The target is an HTH arsR-type domain-containing protein, and the sequence used here may be just one domain of it. The site is a helical surface that mixes aliphatic side chains with glutamates and other polar residues.

Target sequence: MNQRAEQVPLSGKPTNEVAALTAAACLFNGFSDRSRLAIVQHLLEGEHRVVDLTKHLGLAQSTVSRHLACLLDCGIVQVRAEGRASMYSLAHPEATLQLLAAAEQLLALTGDAVTLCTTYGTAKDAR

The starting binder is an antibody Fv: VH: QVQLVQSGAEVKKPGASVKVSCKAFGYRFVPIKIHWVRQAPGQGLEWVGWIKLYRGDTNYAQKFQGRVTMTRDTSISTAYMELSRLRSDDTAVYYCARSRVLNSILSIWGQGTMVTVSS VL: DIQMTQSPSSVSASVGDRVTIACRASESISNKLNWYQQRPGKAPQLLIYAASSLQSGVPSRFSGSGSGTDFTLTINSLQPEDFATYYCQQDDSSPLTFGGGTKLEIK

The two are predicted to dock like this:
């Protein structure tokens, strides 16, 4: 006897599976930028103001703020007020570290393929 | 295949300074701390301090405050430890070791750098 | 500072023996206790972290137990390569501190 599946509304919300895939895609999109990865690297070491990140990354404040907004929307970072400053931190530092560590292990297995990718790698830049 | 490779042995006179380097190979992008641990001949392990790779924050054992400076150059994945006003009881093998930034589990160690302080 | 006391300071044993090394912290460190092996002339290597978690590539004959202040490293069925010095280390608070070491020698 199988469980009765809940019917999908005619024009309603997607199924739980579609919502789960959308959330996962949002999360991975949060990480899929060199500048956002660098921001996450710094935030793993402690919380930062926007000005601290601009100094560390050599990026314009508007660019850092845009990336932080993306990371905030994806649930990767959080913000708190400290006086007049906004202090950014990772919402889930241990889980984020574990995810990045797993990605690093995968890169150890796929390294040559990443180097040859026409989007992010080139044969003449092979290290 | 992550490894840490340190600079070569040093012989120094009392009162001098020494700067030891520690280069990380196989590094990707996960933030780490580089710790420095020393071992005098025939003795146990003594923690000197750590440096966080990206912020450059440091934490030194009280015994070394004022004499140790830890720095890094992220462009070449290298950490440095400088110890000043050397004395004979600073003679030791100096190891670098790495941990993930959120703990201090020393998972990977360099080969060690012998620093000999003699007149 | 948290003092780490290891015992014994040395032990003689034969291949195939079971050896137990103790480590005591001067105050509770929960499970934040790590074990290292150091062969003569070599850098230390991580064996066990978080009191009982086996590091990748370490043989299953090594095991760790304990929490709070009292911890144990056990080596079952000693092999020739196990003759080395063993250190415990706490990572609960700064400064990081090590036990004095236990030298395991072949009988």
């Amino acid at each position: 006897m199988n469980q009765r599946a809940e019917q999908v509304p005619l024009s309603g919300k997607p199924t739980n599976e579609v919502a789960a895939l959308t959330a996962a895609a949002c999360l991975f999109n949060g990480f899929s930028d060199r500048s956002r990865l660098a921001i996450v690297q710094h935030l793993l070491e402690g919380e930062h103001r926007v000005v601290d990140l601009t100094k560390h990354l050599g990026l314009a404040q508007s660019t850092v703020s845009r990336h932080l907004a993306c990371l905030l929307d994806c649930g990767i970072v959080q913000v708190r007020a400290e006086g007049r400053a906004s202090m950014y931190s990772l919402a889930h530092p241990e889980a984020t570290l574990q995810l990045l560590a797993a990605a690093e292990q995968l890169l150890a297995l796929t390294g040559d393929a990443v180097t040859l990718c026409t989007t992010y790698g080139t044969a003449k830049d092979a290290r | 295949q992550v490894q840490l490779v340190q600079s070569g042995a040093e012989v120094k006179k009392p009162g001098a300074s020494v700067k030891v380097s520690c280069k990380a190979f196989g590094y990707r992008f996960v933030p780490i701390k580089i710790h420095w641990v020393r071992q005098a001949p025939g003795q146990g392990l003594e923690w000197v301090g750590w440096i966080k790779l990206y912020r450059g924050d440091t934490n030194y054992a009280q015994k070394f405050q004022g004499r140790v400076t830890m720095t890094r150059d992220t462009s070449i994945s290298t950490a440095y430890m400088e110890l000043s006003r050397l004395r004979s009881d600073d003679t030791a093998v100096y190891y670098c070791a790495r941990s993930r930034v959120l703990n201090s589990i020393l998972s990977i160690w360099g080969q060690g750098t012998m620093v000999t302080v003699s007149s | 500072d948290i003092q780490m006391t290891q015992s014994p300071s040395s032990v003689s044993a034969s291949v195939g023996d079971r050896v137990t090394i103790a480590c005591r912290a001067s105050e509770s460190i929960s499970n934040k206790l790590n074990w290292y092996q150091q062969r003569p002339g070599k850098a230390p290597q991580l064996l066990i972290y978080a009191a009982s978690s086996l590091q990748s590539g370490v043989p299953s004959r090594f095991s760790g137990s304990g929490s709070g202040t009292d911890f144990t490293l056990t080596i079952n069925s000693l092999q020739p390569e196990d003759f080395a010095t063993y250190y415990c280390q706490q990572d609960d608070s700064s400064p990081l501190t090590f036990g004095g070491g236990t030298k395991l020698e072949i009988k």

All structures and binding effects here are computed, and none is an experimental observation. Numbering is sequential along each chain. Binder residues are marked heavy or light, and unmarked residues belong to the target.

The site comprises Q41, H42, L44 and E45, plus a stretch from P93 to L107. The starting contacts all come from the heavy chain. In CDR-H1, heavy F29 lies against L100, A103, E104 and L107, with backbone hydrogen bonds to Q41 and E104. CDR-H2 gathers around E45, while CDR-H3 covers L44, E45, P93, E94 and L97. Each mutant is made from the best design so far, the incumbent, and compared with it.

Incorporating heavy F29->H is predicted to reduce affinity. The mutant cannot be placed reliably on the target, so its contacts are unknown. The phenyl ring occupies a largely aliphatic patch, which a smaller, more polar imidazole probably suits less well. The starting design stays.

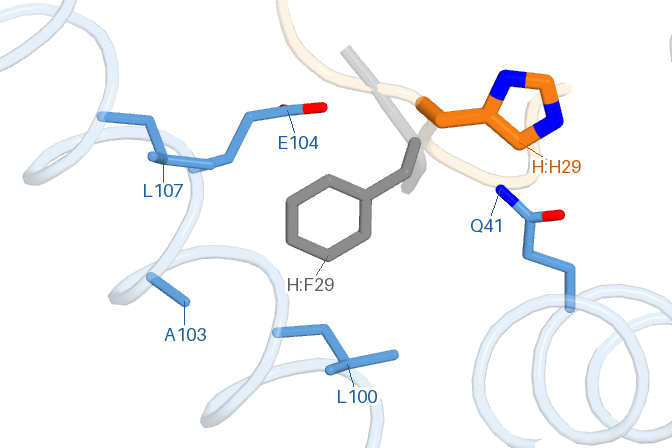
Heavy F29->H overlaid on the earlier pose, with the old side chain in gray, the new one in orange, and target Q41, L100, A103, E104 and L107 in blue. These views use one predicted model apiece and draw its polar contacts as dashes; only those that persist from model to model count as bonds in the text.

The predicted effect of heavy R100->Y is that binding gets much stronger. In CDR-H3, the arginine touches only L97, whereas tyrosine reaches A101 too, and a ring plausibly covers these nonpolar residues better than a charged chain does. Contacts also shift elsewhere: heavy K52 and heavy R55 form salt bridges with E45, heavy D57 comes near that like charge, and heavy Y54 loses its hydrogen bond to Q41. This mutant becomes the incumbent.

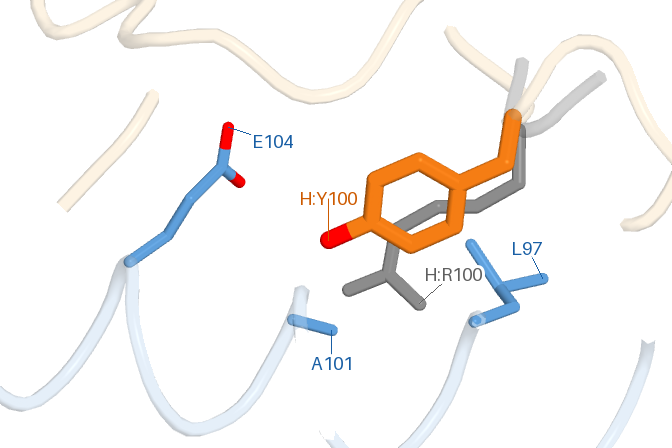
Heavy R100->Y with target L97, A101 and E104.

The heavy K52->Y variant is predicted to bind the target far worse. Tyrosine still touches E45 and hydrogen-bonds to it, but the salt bridge from this CDR-H2 position is gone, and a new one between heavy R98 and E104 does not compensate. Either the lost charge or the added bulk could be responsible. Lysine is kept.

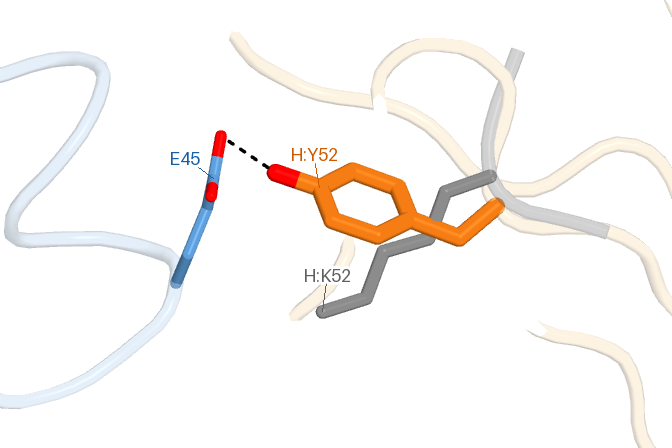
Heavy K52->Y beside target E45.

Heavy R28->V + heavy V101->Y is modelled as much looser than the incumbent. The arginine rests on E104, which valine only grazes, and the new tyrosine keeps E45 but gives up L44. The ring may be too large for a spot that fits valine, though the two effects cannot be separated. Neither substitution is retained.

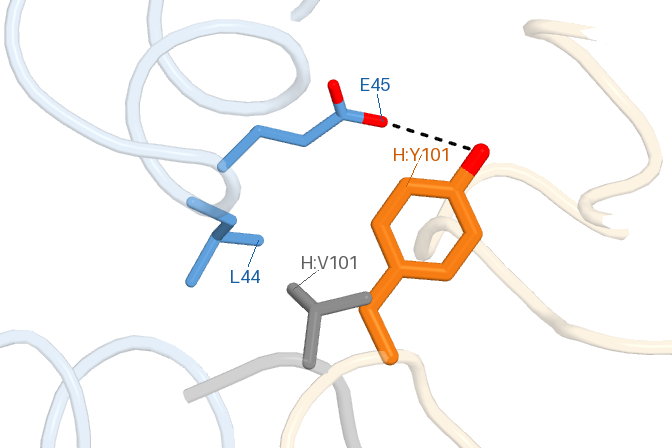
Heavy V101->Y with target L44 and E45.

Bearing heavy F29->R + heavy R55->H, the binder is expected to hold the target far less strongly. No dependable pose emerges. The pair puts a charge where phenylalanine meets L100 and L107 and removes an arginine that pairs with E45, either of which could hurt. The incumbent stands.

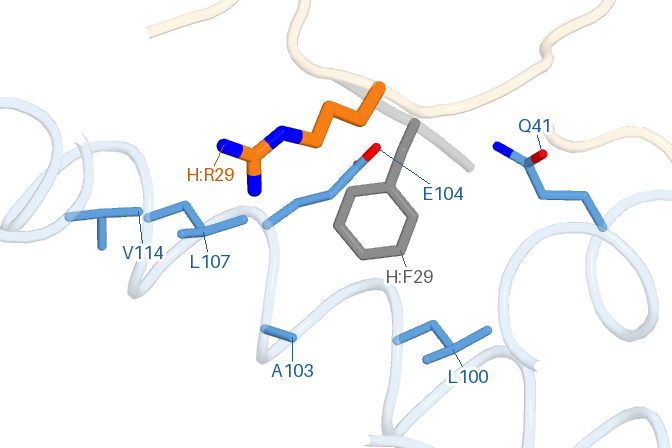
Heavy F29->R overlaid on the earlier pose, near target Q41, L100, A103, E104 and L107.

For heavy R28->K, predicted affinity is essentially flat. Lysine keeps the positive charge but only brushes E104, suggesting that the arginine's closer contact there is worth little. The substitution is not carried forward.

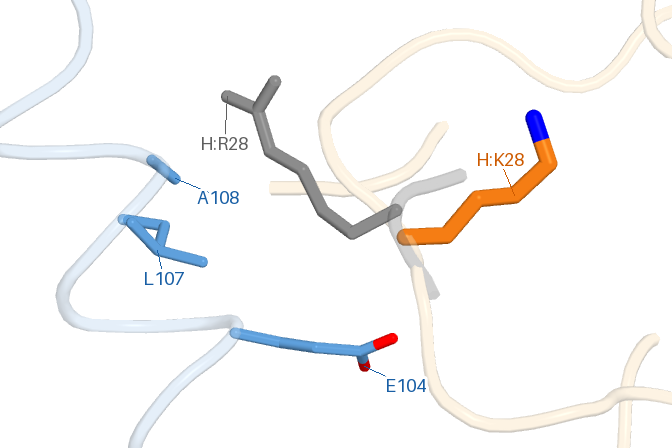
Heavy R28->K with target E104, L107 and A108.

Incorporating heavy R28->W + heavy F29->H is predicted to lower affinity. CDR-H1 rearranges so that tryptophan takes over the L100, A103, E104 and L107 patch and hydrogen-bonds to Q41, while heavy Y27 reaches L107, G111 and D112. Histidine is left with a hydrogen bond to E104. The new contacts apparently do not repay the loss of the phenylalanine's packing and backbone hydrogen bonds, and the pair is dropped.

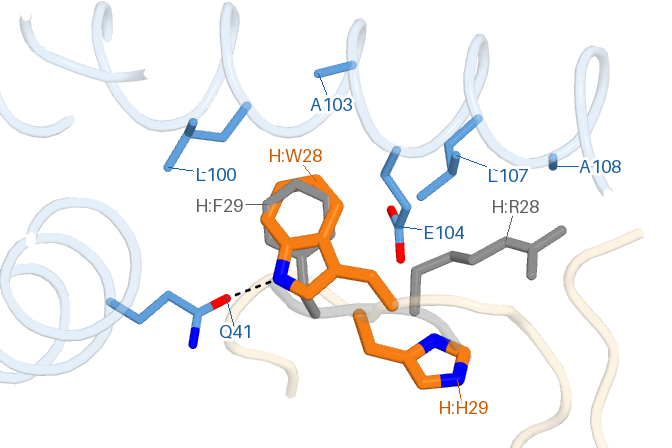
Heavy R28->W + heavy F29->H with target Q41, L100, A103, E104 and L107.

The likely effect of heavy F29->D + heavy Y54->D is that predicted binding gets much weaker. The complex is too uncertain to read contacts from. One carboxylate replaces a ring lying against leucines and E104, and the other a tyrosine that skims H42 and E45, so lost hydrophobic contact and charge repulsion are both plausible. The incumbent is unchanged.

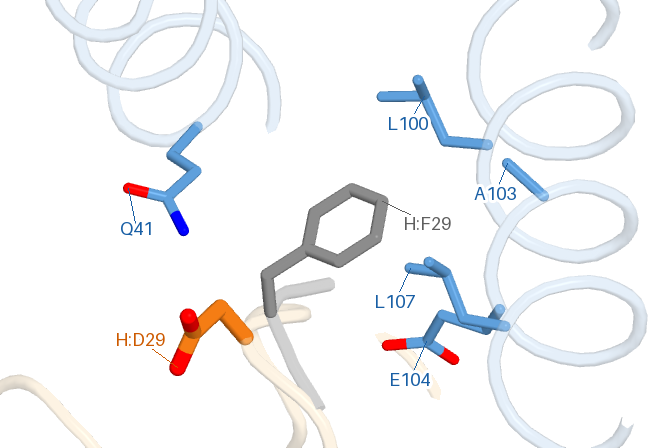
Heavy F29->D overlaid on the earlier pose, among target Q41, L100, A103, E104 and L107.

The heavy F29->L variant is modelled as binding about as well as the incumbent. Leucine preserves the backbone hydrogen bonds to Q41 and E104, covers L100, E104 and L107, and adds A103. The position therefore seems to need hydrophobic bulk more than aromaticity. With no clear gain, phenylalanine stays.

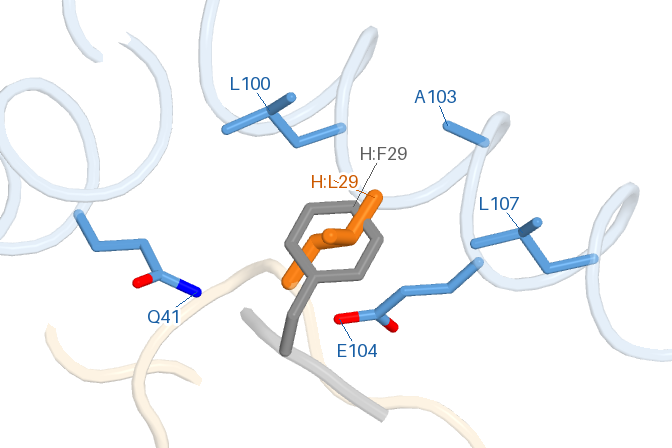
Heavy F29->L with target Q41, L100, A103, E104 and L107.

Heavy F29->S is computed to be far looser than the incumbent. There is no trustworthy pose, but a small polar side chain would presumably leave L100 and L107 uncovered. That reading fits both the tolerance of leucine and the cost of histidine. Serine is set aside.

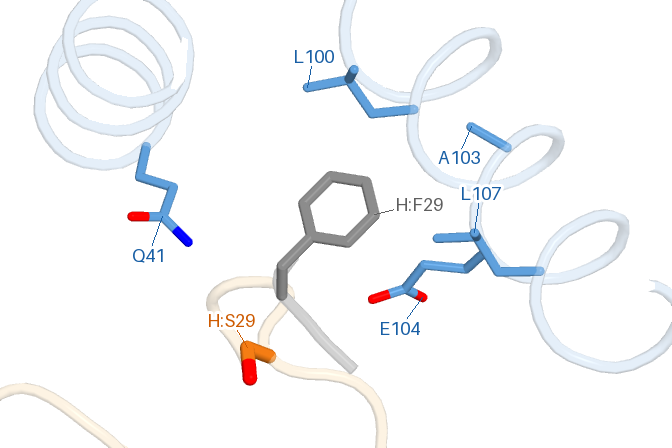
Heavy F29->S overlaid on the earlier pose, beside target Q41, L100, A103, E104 and L107.

Bearing heavy R28->N + heavy V30->Q, the binder is predicted to bind much less strongly. Asparagine hardly reaches E104. Glutamine keeps the valine's contacts with L100 and E104, adding L44 and a hydrogen bond to the L97 backbone, while heavy V101 loses L44. These contacts do not readily explain so large a drop, although burying an amide among leucines may be costly. Neither change is kept.

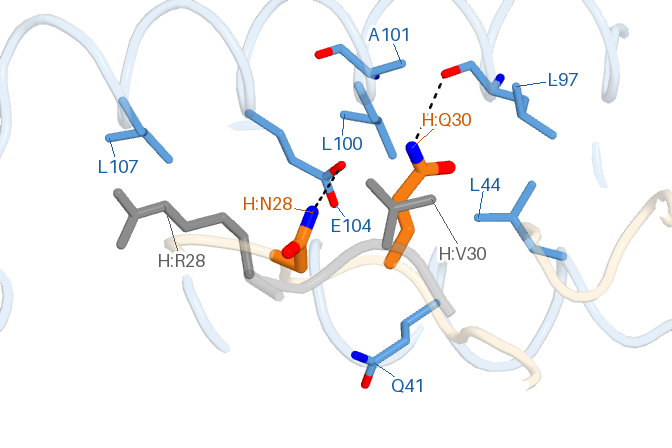
Heavy R28->N + heavy V30->Q with target Q41, L44, L97, L100, A101, E104 and L107.

For heavy Y54->H + heavy R55->S, predicted affinity goes up. Where tyrosine only skims H42 and E45, histidine settles against Q41 and H42. Serine hydrogen-bonds to E45 in place of the arginine's salt bridge, and heavy K52 loses its salt bridge too. Smaller side chains may let CDR-H2 seat well enough to outweigh those ion pairs, but neither substitution can be credited alone. Both enter the new incumbent.

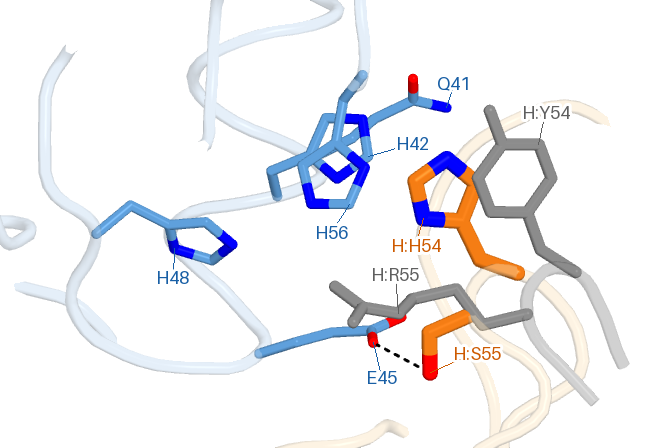
Heavy Y54->H + heavy R55->S with target Q41, H42, E45, H48 and H56.

Incorporating heavy Y100->P + heavy L102->D is expected to reduce affinity sharply. In the incumbent, the tyrosine covers L97 and A101, and the leucine touches L44, P93, E94 and L97. The mutant has no well-defined placement. Proline may distort CDR-H3 as well as remove the aromatic ring, and aspartate would bring a negative charge to a mostly nonpolar surface beside E94. The pair is discarded.

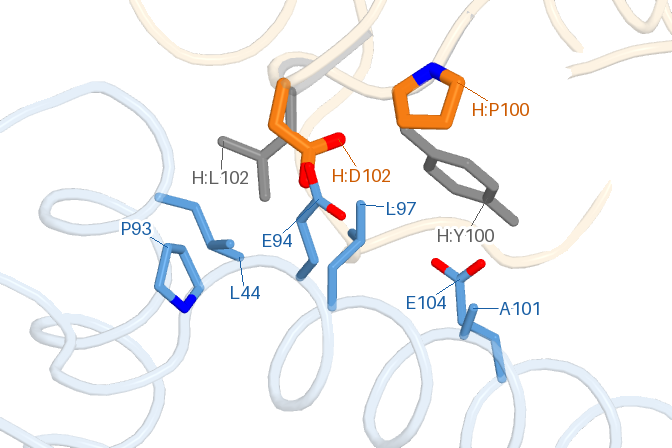
Heavy Y100->P + heavy L102->D overlaid on the earlier pose, with target L44, P93, E94, L97, A101 and E104.

The expected effect of heavy H54->L + heavy N103->T is that binding gets stronger. Leucine keeps the histidine's contacts with Q41 and H42 and extends to E45, while neither asparagine nor threonine at heavy 103 touches the target consistently. The broader packing is the visible difference, but an indirect effect of threonine on CDR-H3 cannot be excluded. Both are carried forward.

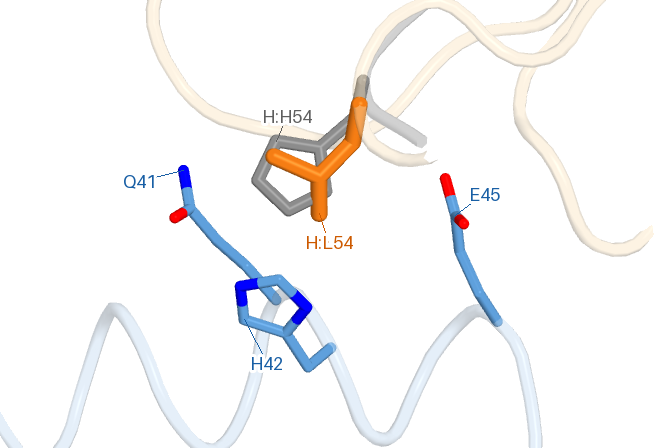
Heavy H54->L with target Q41, H42 and E45.

The heavy V30->I + heavy L102->N variant is computed to bind far worse. Isoleucine keeps the valine's contacts and adds L97 and A101, whereas asparagine retains L97 but lets go of L44 and P93. Losing that hydrophobic cover is a plausible cause, though crowding by isoleucine may contribute. The incumbent remains.

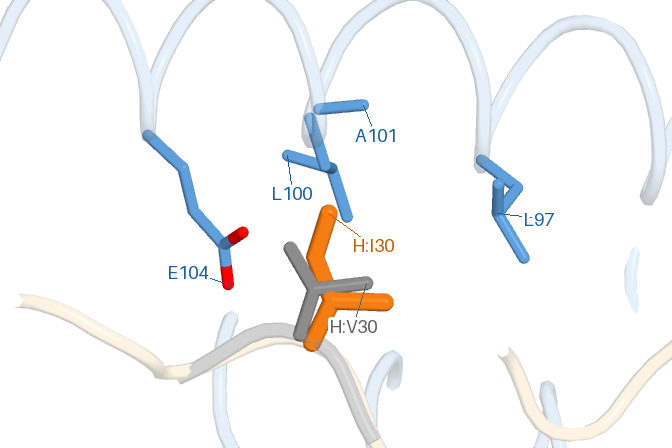
Heavy V30->I with target L97, L100, A101 and E104.

The best design overall carries heavy Y54->L + heavy R55->S + heavy R100->Y + heavy N103->T. It is predicted to bind far better than the start, with a confidently modelled interface.

Final sequence: VH: QVQLVQSGAEVKKPGASVKVSCKAFGYRFVPIKIHWVRQAPGQGLEWVGWIKLLSGDTNYAQKFQGRVTMTRDTSISTAYMELSRLRSDDTAVYYCARSYVLTSILSIWGQGTMVTVSS VL: DIQMTQSPSSVSASVGDRVTIACRASESISNKLNWYQQRPGKAPQLLIYAASSLQSGVPSRFSGSGSGTDFTLTINSLQPEDFATYYCQQDDSSPLTFGGGTKLEIK

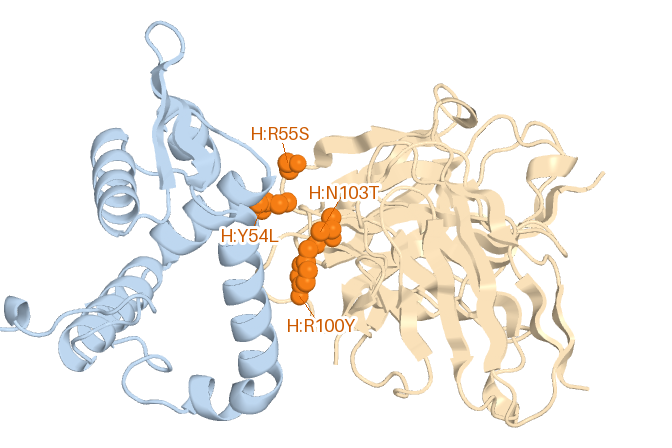
The whole final complex, with the target in pale blue, the binder in pale orange, and side chains that differ from the start as orange spheres.

The predictions favor hydrophobic cover of this helical surface from all three heavy-chain loops, with hydrogen bonds to Q41, E45 and E104. Heavy 29 wants a sizeable nonpolar side chain, phenylalanine or leucine, over L100 and L107, while heavy 28 accepts arginine or lysine. The clearest single gain is tyrosine at heavy 100, which lies on L97 and A101 and, in the final model, hydrogen-bonds to E104. Around E45, the favored set is lysine at heavy 52, leucine at heavy 54 and serine at heavy 55, with no salt bridge required. Valines at heavy 30 and 101 and leucine at heavy 102 look worth keeping, though they, like heavy 54 and 55, are tested only in pairs.

The predictions disfavor polar or charged residues on the nonpolar patches, particularly at heavy 29 and probably at heavy 102, along with tyrosine at heavy 52 and possibly at heavy 101. Extra contacts alone are a poor guide when they come at the expense of an existing hydrophobic fit.